Side-chain replacements in a minibinder against a TRM112-like protein

The target is the multifunctional methyltransferase subunit TRM112-like protein from Protostomia.

Target sequence: MKLLTHNFLSSRFLKNVTTGYPLKLTIEEKNVVEAEIDVNFLKNVMVKIDYAVLYEAAKSVGEDENLPSPNAIVDIDSLNEQQLKQLHRVLVCLDVVIGSLECPETGRIFPIRDGIPNLLVNEDEVS

Starting binder sequence: DKDDSELLQRLARIFDKSLYDYEDEEVEEEEEIIQEIIKKRKGGSVKFKDPGDFIFEVVDIIKED

This is the structural model for those sequences.
């Protein structure tokens, strides 16, 4: 599971859940899959995501070194090489292979196995 | 609703592959299934703009409902 994927996941489909966002991420195993940097992709993604949530997710997995601060607007064109590489790494290259996602309101746990979160639920759990 | 859980599950499966290998047969199959679910919810009149934007377009639809 990418941290970019984590950024758009919620548990709002559960009964008695208002927002269900962000999901609490616990990591057991991570991997890095190298990819070519696409600056235009990064610009488009930065407009669509909650960057504060991405930054905290990266920090929780030990990947916040050289990551641009969430306290200011991130301008891709103003980043130094280390910052650009780290942003690309956490959005695109980093994979949570084993871990869990937890609803922040109910504590419902969704497992991550082989890099794939399991969000399937029974009909009695959905609103 | 249960469809939102299924849509998010399917998006999460294909996200990595869809960024770098949009011609992957598994990605194409999952995108077709996702599109059918969305079309049933919206009455068959949803247009997807770009393959590169597909996941974000589906997420926006889920957030609106």
């Amino acid at each position: 599971m990418k941290l970019l994927t984590h950024n758009f996941l919620s548990s709002r489909f559960l009964k008695n859940v208002t927002t269900g966002y962000p999901l609490k991420l616990t990591i057991e195993e991570k991997n890095v899959v190298e990819a070519e940097i696409d600056v235009n992709f990064l610009k488009n993604v930065m407009v669509k995501i909650d960057y504060a949530v991405l930054y905290e997710a990266a920090k929780s997995v030990g990947e916040d070194e050289n990551l641009p601060s969430p306290n200011a607007i991130v301008d891709i064109d103003s980043l130094n090489e280390q910052q650009l590489k780290q942003l690309h790494r956490v959005l695109v290259c980093l994979d949570v292979v084993i871990g869990s996602l937890e609803c922040p309101e109910t504590g419902r746990i969704f497992p991550i196995r082989d890099g794939i979160p399991n969000l399937l639920v029974n009909e009695d759990e959905v609103s | 609703d249960k469809d939102d859980s299924e849509l998010l599950q399917r998006l999460a499966r294909i996200f990595d592959k869809s960024l770098y290998d949009y011609e992957d047969e598994e990605v194409e199959e999952e995108e077709e299934i996702i599109q059918e679910i969305i079309k049933k919810r919206k009455g068959g009149s949803v247009k997807f703009k770009d393959p590169g934007d597909f996941i974000f377009e589906v997420v926006d639809i889920i957030k609106e409902d």

All structures and outcomes here are computed rather than measured, with each change judged by how a structure prediction scores the interface.

The first mutant carries G52→Y in the binder's third helix, where glycine makes no steady contact with the target. It is predicted to bind better and becomes the parent, the design on which further replacements are made. The tyrosine lies against target F41, probably adding an aromatic contact that glycine cannot supply.

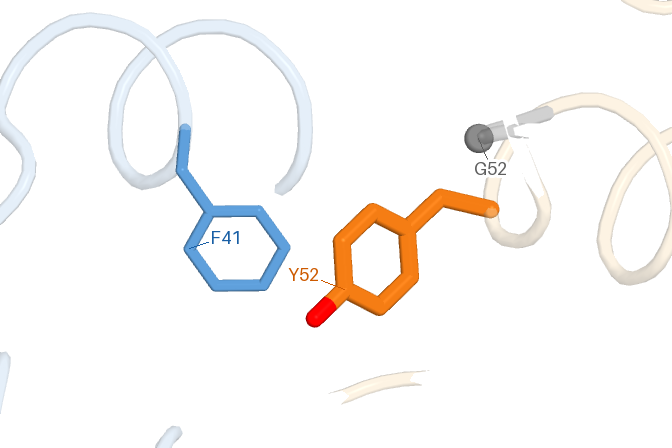
G52→Y beside target F41, with the old side chain gray, the new one orange and target residues blue. Dashes in these pictures mark polar contacts in a single prediction; the text follows the consensus of the predictions, so the two can differ.

Q9→A, in the first helix, removes a glutamine that hydrogen-bonds to the backbone of target P117 and L119 and touches N118 and L120. Predicted binding is about the same, and the parent is kept. Alanine retains only the contact with target L120. The hydrogen bonds may do little more than repay the cost of displacing water.

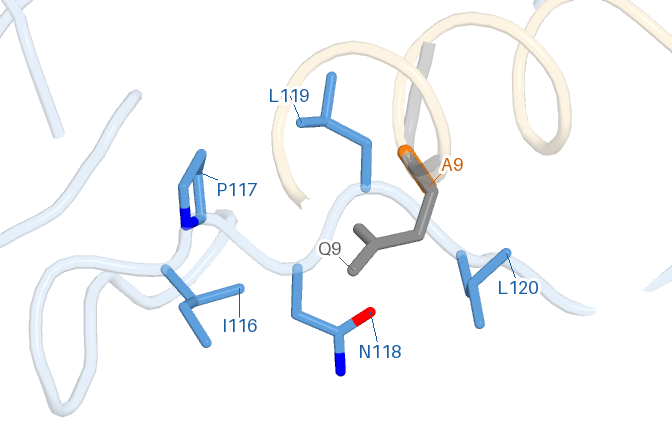
Q9→A beside the target loop from I116 to L120.

L11→V shortens a first-helix side chain that rests on target F8. The mutant is inferior by the score. Valine still reaches the ring, so the loss may reflect a looser fit or the lower helix propensity of a β-branched residue.

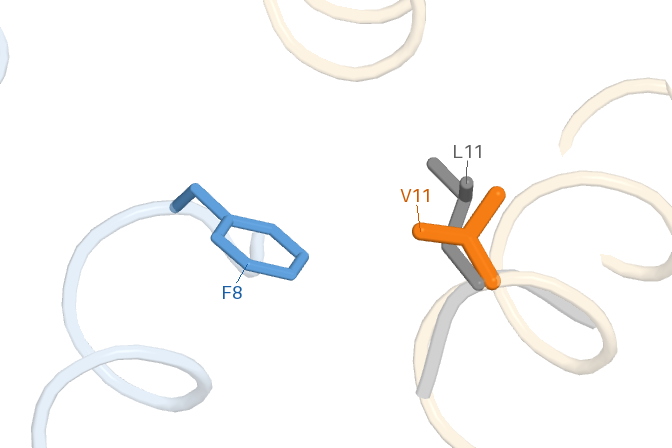
L11→V beside target F8.

F56→D puts an acid in the third helix, in place of a ring lying against target K48 and I49. This is predicted to weaken binding. Aspartate only grazes K48 and forms no salt bridge, which suggests that nonpolar bulk is worth more here than an opposite charge.

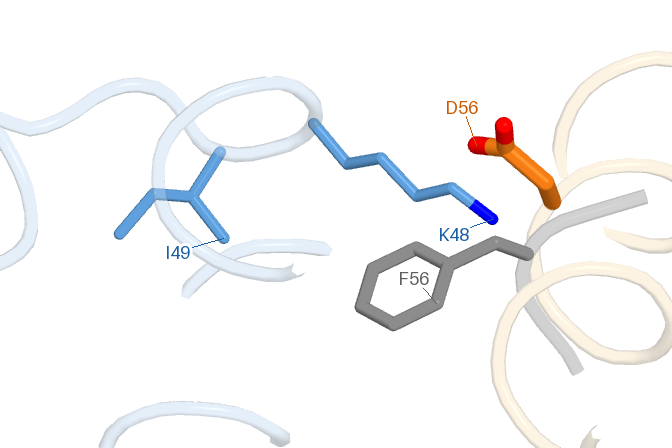
F56→D with target K48 and I49.

L8→F enlarges a first-helix residue in contact with target L9 and F13. The replacement is predicted to be harmless, but brings no clear gain and is not kept. Phenylalanine holds both contacts and adds target S10, so the site appears to have room for a ring without needing one.

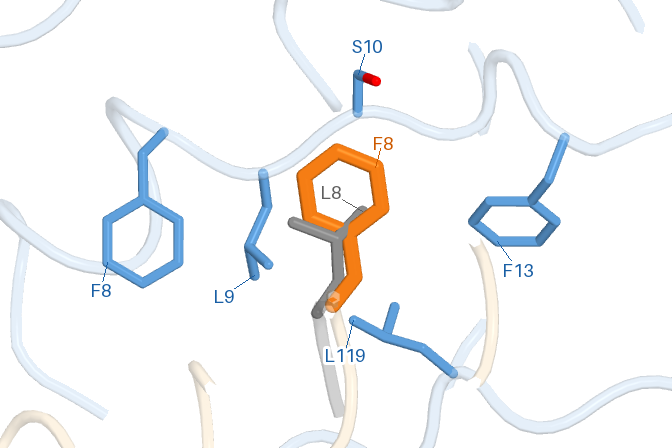
L8→F among target L9, S10 and F13.

F15→L replaces a first-helix ring that touches target L4 and F8. The result is a predicted gain, and this mutant becomes the parent. Leucine sits against target L4 and T5, while binder L8 picks up target F8. The smaller, more flexible side chain may settle more easily against this target helix.

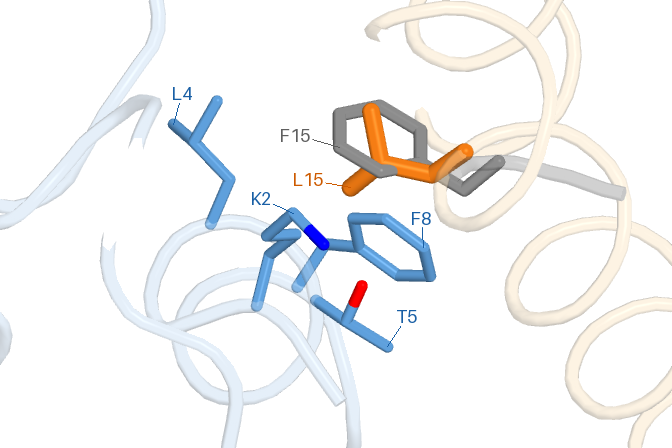
F15→L with target K2, L4, T5 and F8.

The next mutant combines L19→P and Y20→Q, in the loop after the first helix, with V59→I in the third helix. In the parent, L19 touches target K2 and V92, Y20 hydrogen-bonds to target K2 and touches V33, and V59 meets target F8. The combination is far superior by the score, and all three replacements pass into the new parent.

The binder shifts on the target. Its P19 has no steady contact, Q20 hydrogen-bonds to the backbone of target E36, and I59 spans target F8 and K48. Proline may stiffen the loop and isoleucine may fill a gap, but this mutant alone cannot divide the credit.

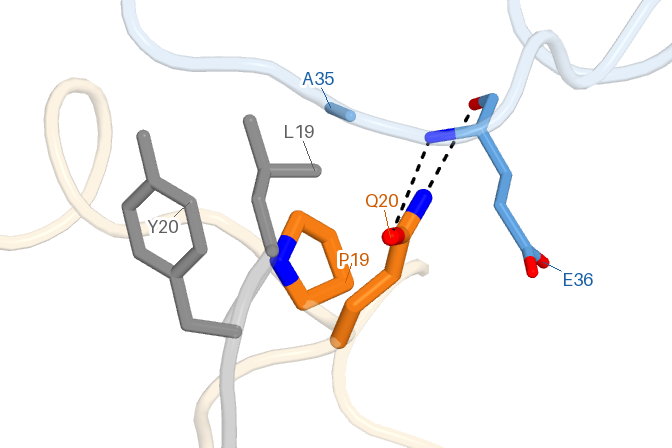
Y20→Q and L19→P near target A35 and E36, with the old binder laid onto the new pose.

D65→N neutralizes the side chain of the binder's C-terminal residue, whose backbone hydrogen-bonds to target R12. A large predicted loss follows. That bond survives, so the local contacts do not explain the result. Weaker long-range attraction to the arginine is one possibility.

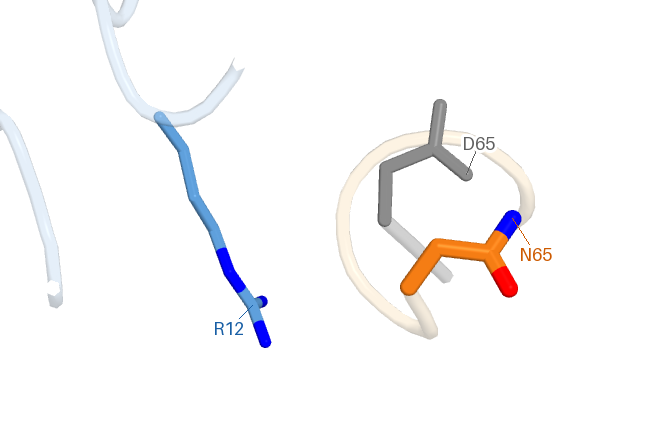
D65→N near target R12, with the old binder superimposed on the new pose.

A12→I adds bulk in the first helix, where alanine only brushes target T5 and L9. The mutant is predicted to bind worse. Isoleucine contacts target T5, L9, P117 and L119, but binder D16 no longer rests against T5. The larger side chain may wedge apart surfaces that already fit closely.

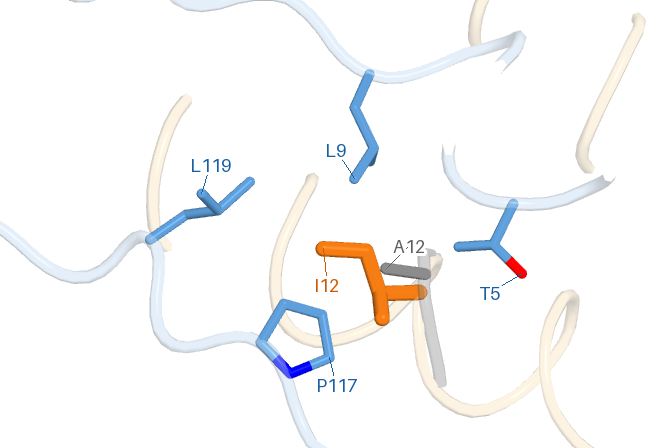
A12→I among target T5, L9, P117 and L119.

Y22→K changes a binder loop residue with no lasting target contact. It is predicted to be very harmful. Lysine makes no steady contact either, leaving no direct explanation. Binder E6, L8 and D16 each lose a contact, so the tyrosine may help position the first helix.

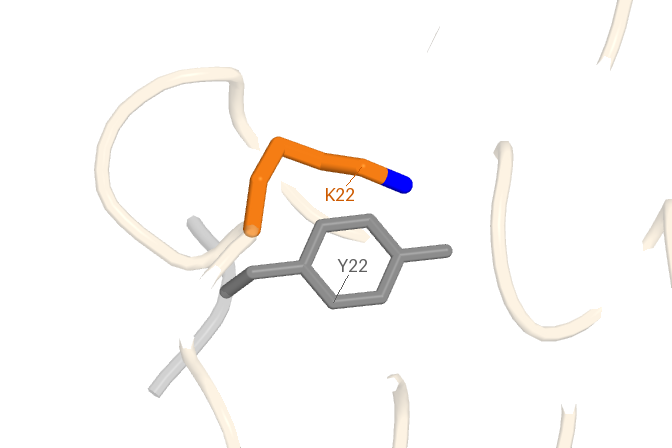
Y22→K, with the old binder laid onto the new pose and no target residue near enough to draw.

L15→F restores the original ring where leucine now touches target T5 and F8. The mutant is far inferior by the score. Phenylalanine meets the same partners, but other first-helix contacts with target M1, L119 and L120 are lost. The exchange favors leucine in both directions, plausibly because the ring alters how the whole helix sits.

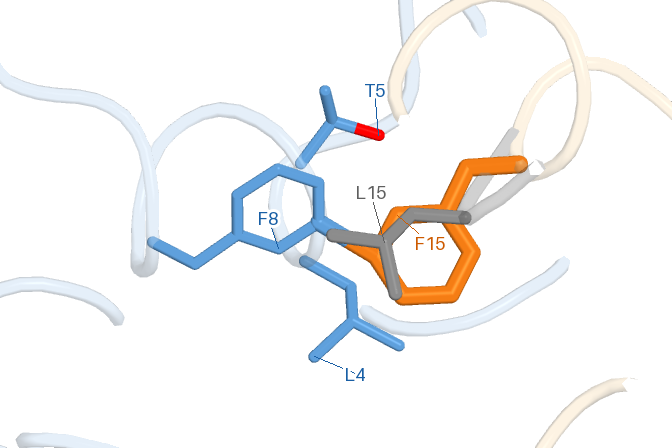
L15→F with target L4, T5 and F8.

S5→L replaces a first-helix serine that touches target F13 and hydrogen-bonds to the backbone of target L119. Binding is predicted to weaken greatly. Leucine lies against target F13, L119 and L120 but cannot make the hydrogen bond. A small hydroxyl group seems to suit this exposed backbone better than a bulky hydrocarbon.

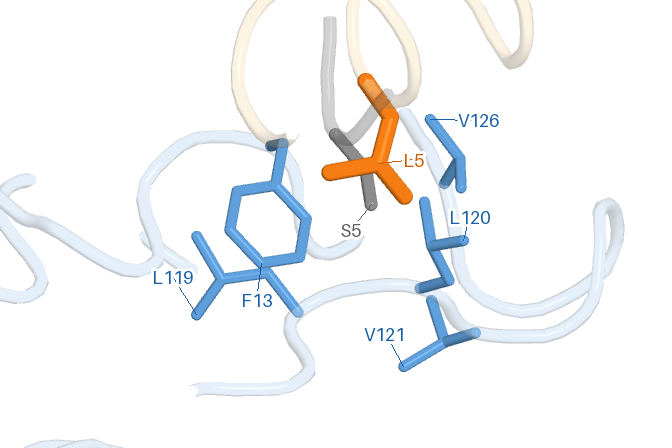
S5→L with target F13, L119, L120, V121 and V126.

P51→K alters a third-helix proline that has no steady partner on the target. The predicted loss is large. Lysine finds no partner either, and nearby binder I55 loses target F41. The cause is probably indirect, perhaps a role for proline in setting the local backbone shape.

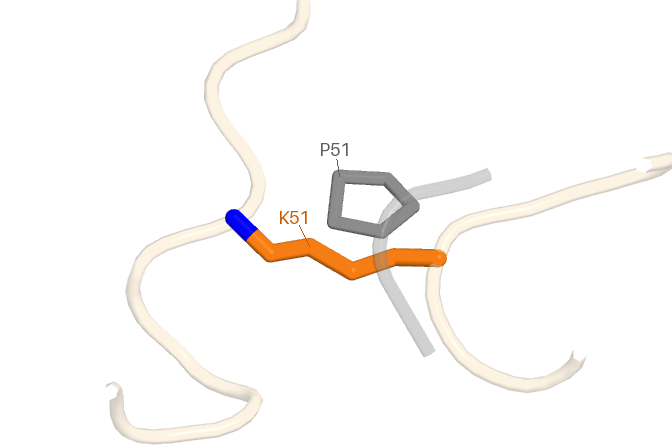
P51→K, with no target residue close enough to be shown.

I59→V returns the original valine to a position where isoleucine bridges target F8 and K48. This mutant is predicted to bind much worse. Valine keeps F8 but falls short of K48, and contacts with target F41, L119 and L120 are lost elsewhere. The reversal isolates one part of the earlier triple replacement and suggests that isoleucine's extra carbon matters, though it does not tell what the loop changes contribute.

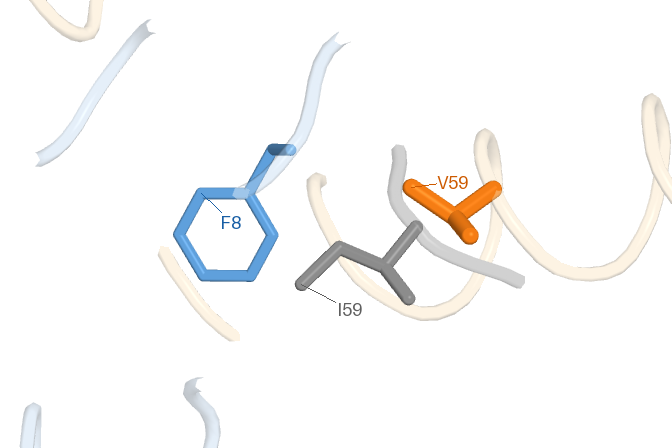
I59→V beside target F8, with the old binder overlaid on the new pose.

A12→V, Q20→Y and I55→L are made together. In the parent, A12 lightly touches target T5 and L9, Q20 bonds to the backbone of target E36, and I55 in the third helix rests on target F41. The set is predicted to be strongly harmful. Valine contacts target T5, L9 and P117, tyrosine has no steady partner, and leucine keeps F41. Crowding at position 12 would agree with the result for A12→I, but the lost hydrogen bond or the new shape at position 55 could also contribute.

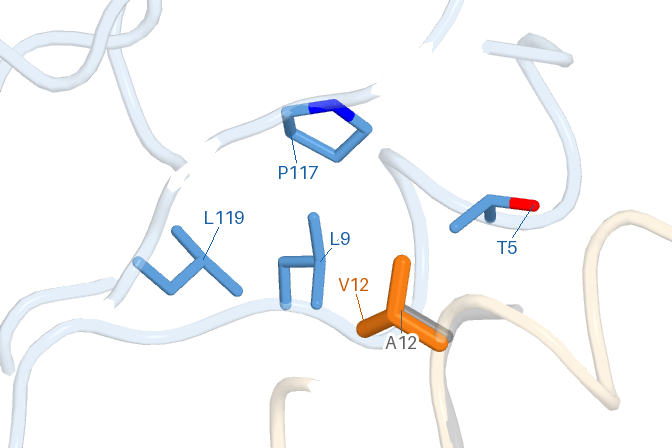
A12→V among target T5, L9, P117 and L119.

Another mutant joins L8→Y, D16→G and Q20→N. Binder L8 touches target L9, F13 and L119, and binder Q20 bonds to the backbone of target E36. D16, in the first helix, contacts target M1 and hydrogen-bonds to target T5 and the backbone of K2. Together the replacements give a large predicted loss. Tyrosine keeps L9 and F13 but loses L119, glycine scarcely reaches target K2, and the shorter asparagine makes no steady contact. The missing hydrogen bonds and glycine's tendency to loosen a helix are plausible causes, although no single replacement can be blamed.

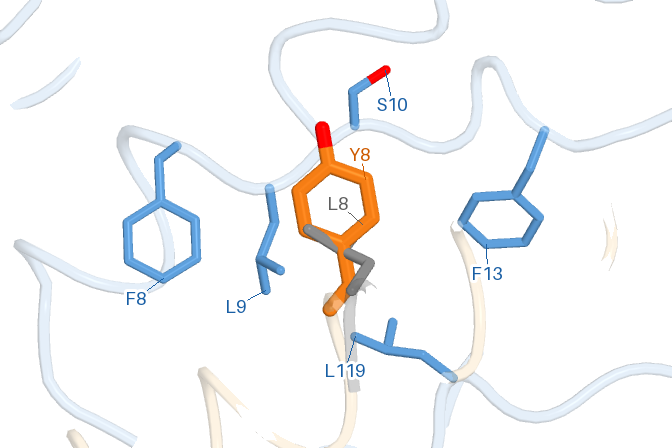
L8→Y with target F8, L9, S10, F13 and L119.

The best design overall carries F15→L, L19→P, Y20→Q, G52→Y and V59→I. It is predicted to bind far better than the starting binder, and its interface is modelled with confidence.

Final binder sequence: DKDDSELLQRLARILDKSPQDYEDEEVEEEEEIIQEIIKKRKGGSVKFKDPYDFIFEVIDIIKED

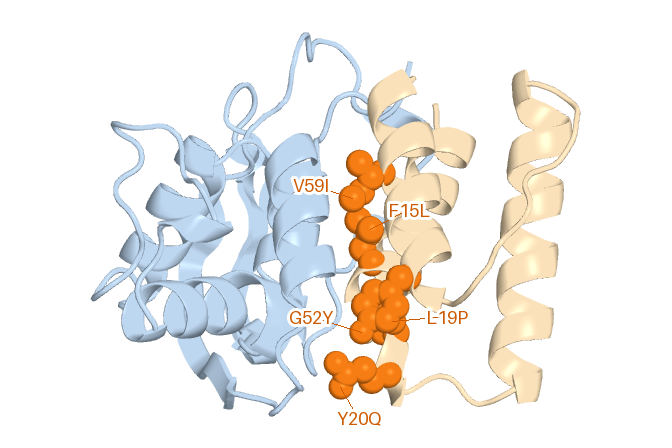
The final complex, with the target pale blue, the binder pale orange and the side chains that differ from the start shown as orange spheres.

The predictions favor a binder whose first and third helices cover the target's nonpolar surface around F8 and F41 with side chains of well-matched size. On the first helix, this means leucine rather than phenylalanine at 15, leucine rather than valine at 11, and a small alanine at 12, while position 8 accepts leucine or phenylalanine. On the third, it means aromatic residues at 52 and 56 beside target F41, and isoleucine at 59 to reach both target F8 and K48.

Among the binder's polar residues, the predictions favor serine at 5, bonded to the target backbone, and aspartate at 65, near target R12. Binder D16 and Q20 also bond to the target backbone, but their support comes only from combined replacements, and Q9 can give way to alanine with little predicted effect. The changes to avoid are added bulk at 5, 12 or 15, an acid at 56, and lysine in place of binder Y22 or P51, which appear to matter without steadily touching the target.